# Designing a minibinder against a Pseudoalteromonas DUF3135 protein

The surface this binder covers is mostly helical, with a patch of leucines and a tyrosine bordered by charged side chains. It belongs to a DUF3135 domain-containing protein from Pseudoalteromonas.

Target sequence: MLVADYIETALNVAKKFELLRNPLLQELYLRRTHHEIMNKMCDPLIHNAIRKQCLEQLYKPLLALKRFYKVHNNTAQFLILEREARILSHEFNPF

Starting minibinder, 88 residues: SPDYPKFNFEELDAALSELMRKLRALMKKVGPEDRDALGELVDYAQNLQAKLRKDPSSPELLQEARNFLPGAFGFYAEVAEEWRRANQ

A model of the two together, with the target as the first chain:
């Protein structure tokens, strides 16, 4: 499965909970998606082609999290996740 | 998967109890980040069940439980599968 396909599927599940007005589950699925992509990007045992896809696609769960935390008045939590992603993508850059 | 939109109060109450039992059992096995996420689901489920028991005919609470349970069991299943793979 391509990384983009995984992300599309996972973000659609989170969108379902947005439509059902369940912010706890929406947040949990969004954060899980983000952490899965981050973990693969940072794992040197993963094929470099997959790590490159993770880095290239990482903005998608981050944008969904940005929107979620803005709507729920918790932009501080998003800034923590964005900073971590920026630091780790520099440290573990597969390019 | 269960047809939660058709569940009555007794079925929703039983499902909430089963969910919390499964979540708590998994929390004993997983690391801190997963344990915190599972704990948030337990707290939500417990509070929802308490509200529903006080007002079993509430259309709003019944619908909230019907909307919550599929996603909560789904999240549990994903964490449990990840744990199973890591511990084979």
């Amino acid at each position: 499965m391509l990384v983009a396909d995984y992300i599309e599927t996972a973000l659609n599940v989170a969108k379902k909970f947005e439509l059902l007005r369940n912010p706890l589950l929406q947040e949990l699925y969004l954060r899980r998606t983000h952490h899965e992509i981050m973990n693969k990007m940072c794992d040197p045992l993963i094929h470099n082609a997959i790590r490159k896809q993770c880095l290239e696609q990482l903005y998608k769960p981050l944008l969904a999290l940005k929107r979620f935390y803005k709507v729920h008045n918790n932009t501080a939590q998003f800034l923590i996740l964005e900073r971590e992603a920026r630091i780790l993508s520099h440290e573990f850059n597969p390019f | 998967s269960p047809d939660y939109p058709k569940f009555n109060f007794e079925e929703l109450d039983a499902a909430l109890s089963e969910l919390m039992r499964k979540l708590r059992a998994l929390m004993k096995k997983v690391g801190p980040e997963d344990r915190d996420a599972l704990g948030e689901l337990v707290d939500y489920a417990q509070n929802l069940q308490a509200k529903l028991r006080k007002d079993p005919s509430s259309p709003e609470l019944l619908q909230e439980a019907r909307n919550f349970l599929p996603g909560a069991f789904g999240f549990y299943a994903e964490v449990a599968e990840e744990w199973r793979r890591a511990n084979q």

The binder's second helix lies against target L24, L25 and L28, while its third runs past target L20, Y29 and R32. All structures and shifts in binding described here come from computation, not experiment. Each step mutates the binder and is compared with the reference, the best design so far.

1. Q: What does A to I at position 37 do? A: Predicted affinity falls. A37, on helix 2, only grazes target L28, and the variant has no reliable pose. Isoleucine's branching near the backbone may fit poorly here.

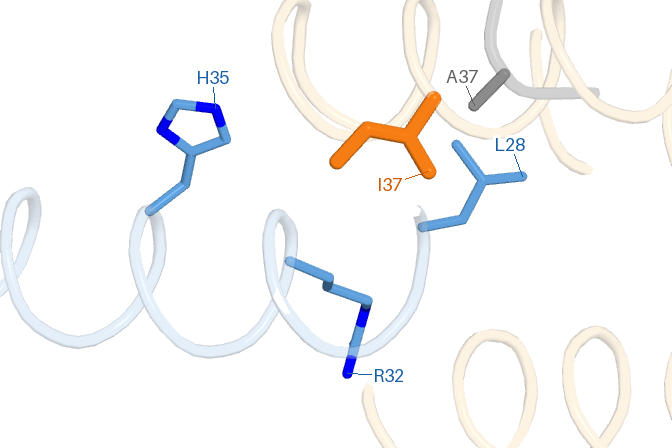
A to I at position 37, with the old side chain gray, the new one orange, and target L28, R32 and H35 blue. Dashes in these pictures mark polar contacts in a single prediction; the text counts only contacts that most of the models share.

2. Q: How does F to Y at position 68 fare? A: It is predicted to destabilize the complex. F68, on helix 3, rests against target L25, whereas the variant cannot be placed with confidence. The added hydroxyl may be costly to bury beside a leucine.

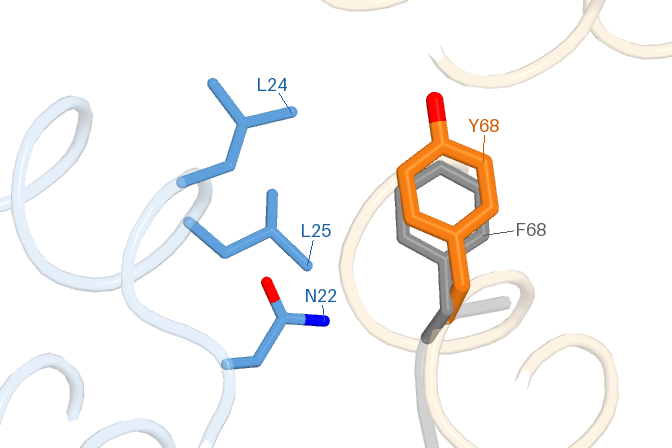
F to Y at position 68, with target N22, L24 and L25.

3. Q: What about N to L at position 67 with A to V at position 72? A: Together they lower predicted affinity. On helix 3, N67 lies against target L20 and A72 brushes target L25. The variant's pose is uncertain, and neither mutation can be blamed alone.

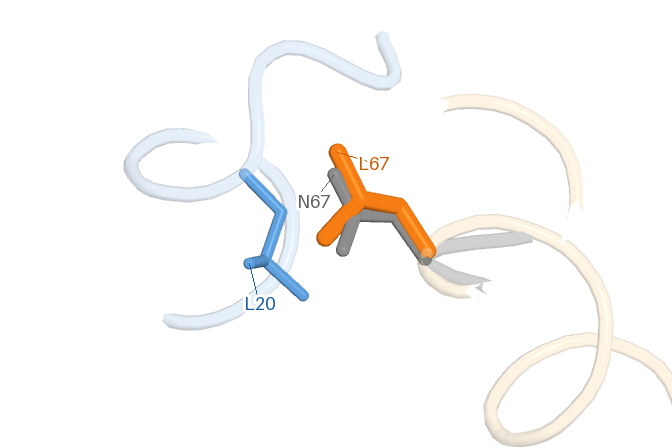
N to L at position 67, overlaid on the reference pose, with target L20.

4. Q: What follows from E to V at position 40? A: Predicted affinity drops. E40, on helix 2, leans on target L24, and no dependable pose emerges with valine. The site may prefer a longer side chain with a polar tip, and valine also suits helices poorly.

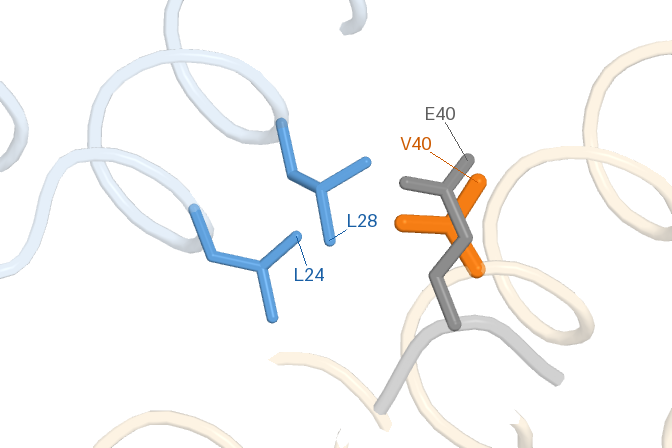
E to V at position 40, with target L24 and L28.

5. Q: What is the effect of F to W at position 75? A: The complex is predicted to be less stable. F75, on helix 3, nestles among target L28, Y29 and R32, with a backbone hydrogen bond to Y29. Tryptophan's contacts are unresolved, but its larger ring may not fit.

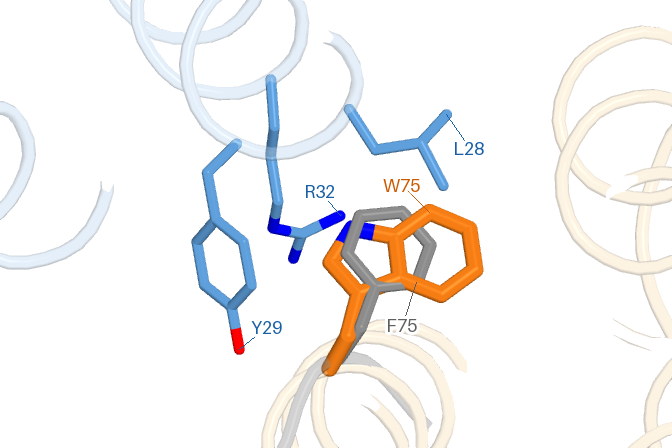
F to W at position 75, overlaid on the reference pose, with target L28, Y29 and R32.

6. Q: And F to L at position 75? A: Predicted affinity falls here too, again without a trustworthy pose. Leucine is hydrophobic but lacks the flat ring that meets those three target residues. With larger and smaller replacements both losing, phenylalanine's shape seems to matter.

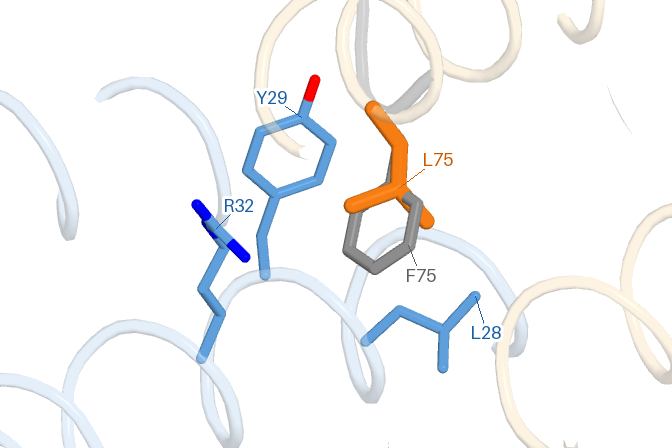
F to L at position 75, overlaid on the reference pose, with target L28, Y29 and R32.

7. Q: What comes of F to M at position 7 plus A to E at position 37? A: Predicted affinity is about the same, so the reference stays. Position 7, in a loop, has no lasting target contact either way. E37 sits more firmly against target L28 than alanine does and forms a salt bridge with target R31, yet the pair brings no net gain.

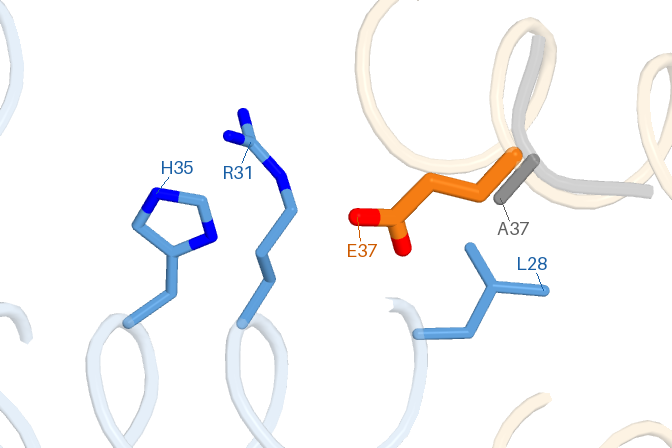
A to E at position 37, with target L28, R31 and H35.

8. Q: What happens with L to S at position 41? A: The mutation is predicted to destabilize the complex. From helix 2, L41 touches target L24, L25 and L28. The variant's placement is unclear, but small, polar serine probably leaves those leucines poorly covered.

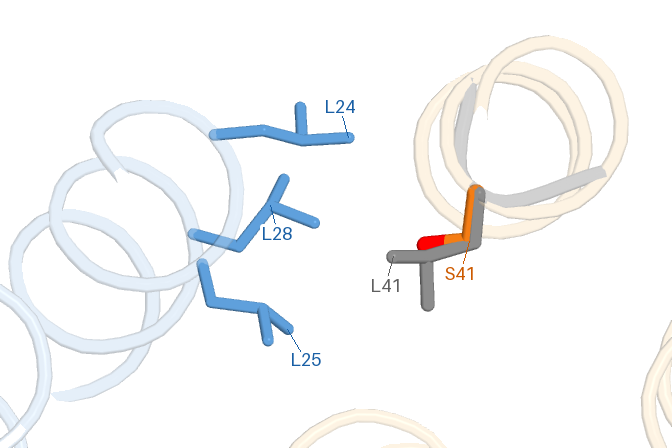
L to S at position 41, overlaid on the reference pose, with target L24, L25 and L28.

9. Q: How does E to R at position 78 turn out? A: Predicted affinity declines, and the starting design remains the reference. E78, on helix 3, meets target R32 through packing, a salt bridge and a backbone hydrogen bond. No reliable pose is found for the variant, plausibly because the two arginines repel.

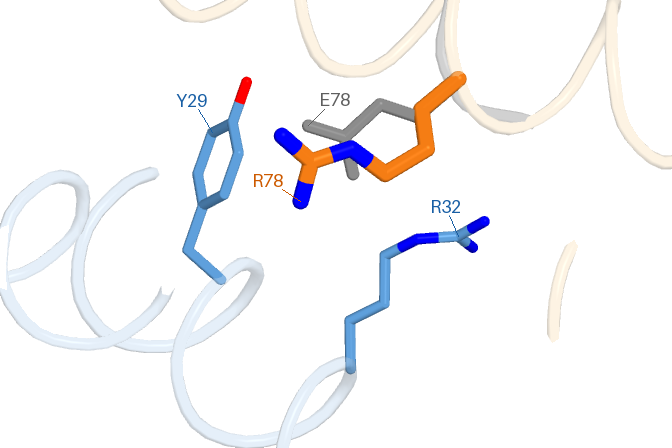
E to R at position 78, overlaid on the reference pose, with target Y29 and R32.

10. Q: What does E to R at position 33 do? A: Predicted affinity rises sharply, and this becomes the reference. E33, on helix 2, has no persistent target contact, but R33 lies against target H35. Binder D34 also gains a salt bridge with target R32. Arginine's reach appears to extend the interface beyond the leucine patch.

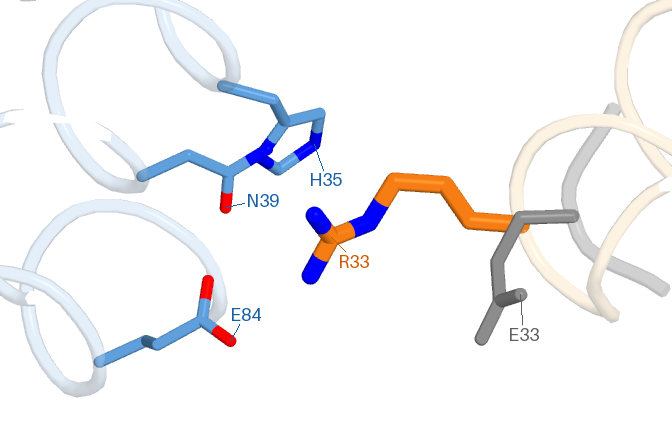
E to R at position 33, with target H35, N39 and E84.

11. Q: What about R to A at position 33? A: It is predicted to destabilize the complex greatly, so R33 stays. Alanine loses the contact with target H35. This suggests that the previous gain comes from arginine itself, beyond merely removing glutamate.

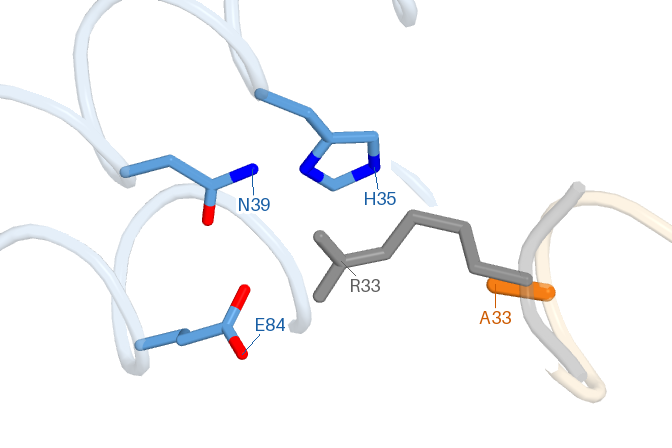
R to A at position 33, with target H35, N39 and E84.

12. Q: How does E to A at position 78 fare? A: It is predicted to stabilize the complex and is carried forward. A78 gives up the salt bridge to target R32, but fits against that residue and keeps the backbone hydrogen bond. Binder D34 also loses its bridge to R32, while binder Y44 gains a hydrogen bond to target N22. The smaller side chain may let the binder settle in a way that outweighs both lost bridges.

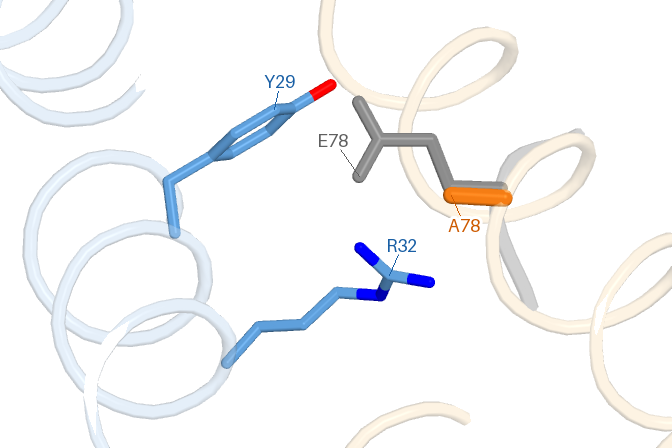
E to A at position 78, with target Y29 and R32.

13. Q: What follows from F to I at position 68? A: Predicted affinity falls steeply. The ring that meets target L25 is gone, and the pose becomes uncertain. Taken with step 2, this suggests a preference for an aromatic ring with no polar group.

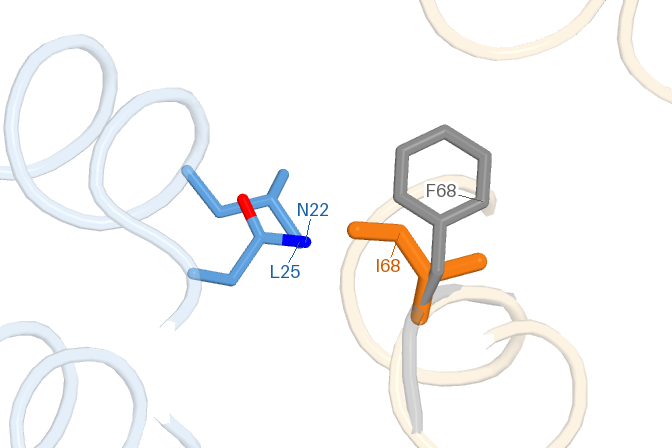
F to I at position 68, overlaid on the reference pose, with target N22 and L25.

14. Q: What is the effect of G to Y at position 71? A: A large loss of stability is predicted for the complex. G71, on helix 3, comes close enough to target Y29 for a backbone hydrogen bond. The variant cannot be positioned reliably, and a bulky ring probably blocks that close approach.

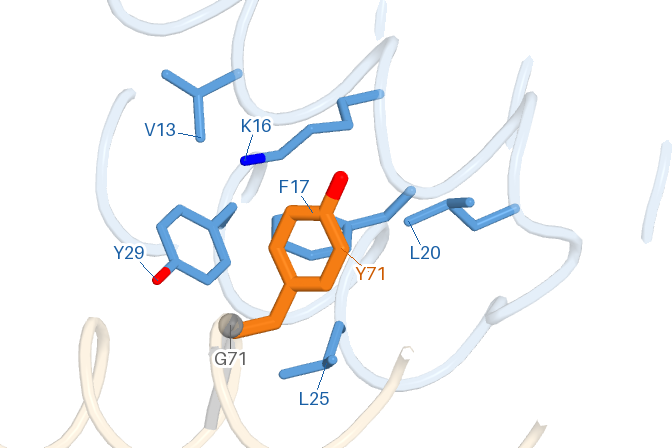
G to Y at position 71, overlaid on the reference pose, with target residues including F17, L20, L25 and Y29.

15. Q: What comes of N to M at position 67 with V to D at position 79? A: The pair is predicted to destabilize the complex severely. N67 contacts target L20, and V79, also on helix 3, just reaches target R32. Both replacements look chemically suited to those neighbours, but there is no dependable pose, and the contacts explain neither the loss nor which mutation causes it.

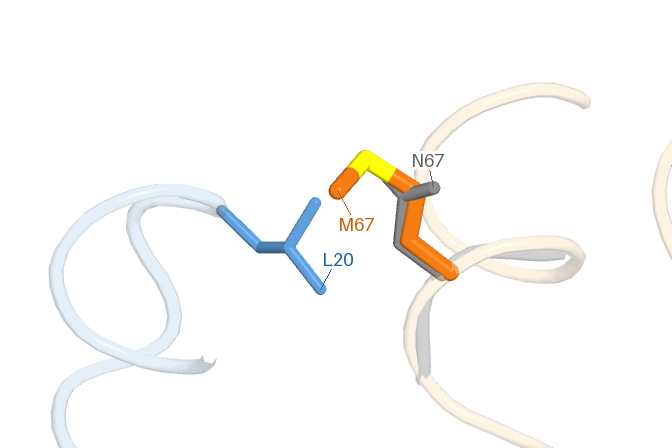
N to M at position 67, overlaid on the reference pose, with target L20.

16. Q: What happens with E to R at position 40 plus S to D at position 58? A: Predicted affinity rises, and both mutations enter the reference. R40 keeps the contact with target L24 and replaces a like-charge encounter with target E27 by a salt bridge. Binder E82 also no longer sits near target E36. Loop position 58 has no steady contact before or after, so R40 is the likelier cause, though it is not tested alone.

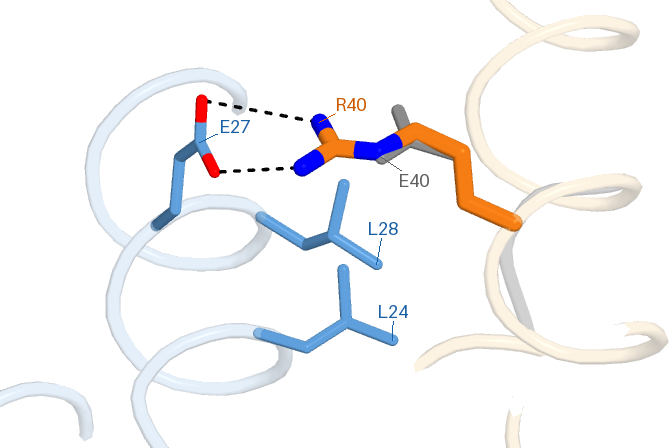
E to R at position 40, with target L24, E27 and L28.

17. Q: How does A to G at position 78 turn out? A: Predicted affinity holds roughly level, and the reference keeps alanine. A78 rests on target R32, which glycine scarcely reaches, so that packing seems to contribute little.

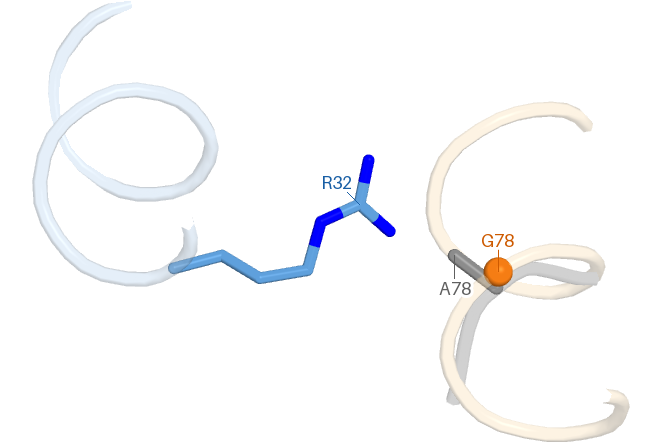
A to G at position 78, with target R32.

The best design is the one from step 16: SPDYPKFNFEELDAALSELMRKLRALMKKVGPRDRDALGRLVDYAQNLQAKLRKDPSDPELLQEARNFLPGAFGFYAAVAEEWRRANQ

It carries E to R at positions 33 and 40, S to D at position 58 and E to A at position 78. Its predicted affinity is far above that of the start, and its interface is modelled with confidence.

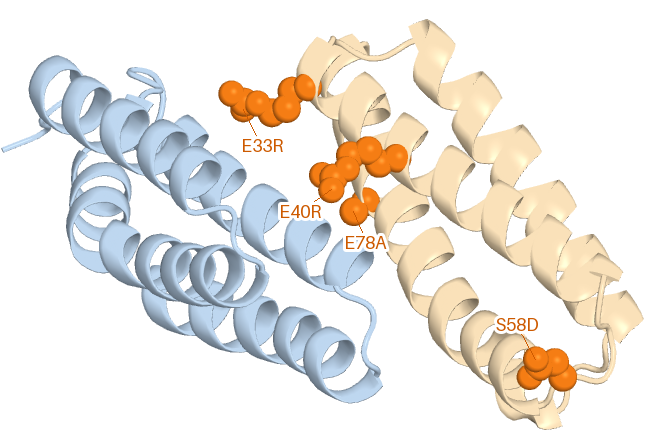
The final complex, with the target pale blue, the binder pale orange and side chains that differ from the start as orange spheres.

Against this target, the predictions favor a closely fitted hydrophobic centre: binder L41 on target L28, F68 on target L25, and F75 among target L28, Y29 and R32, with G71 leaving room beside target Y29. Alongside, binder N67 meets target L20, and Y44 lies on target L24 while hydrogen bonding to target N22.

Around that centre, they favor long, positive side chains on helix 2. In the best design, R33 packs and hydrogen bonds with target H35 and forms a salt bridge with target E84, while R40 pairs with target E27. Position 78, facing target R32, does best with a small residue.

The predictions argue against replacing F68 or F75, adding bulk at position 71, making position 41 small and polar, or putting arginine at position 78. Isoleucine at position 37 and valine at position 40 are also disfavored, despite the target leucines nearby.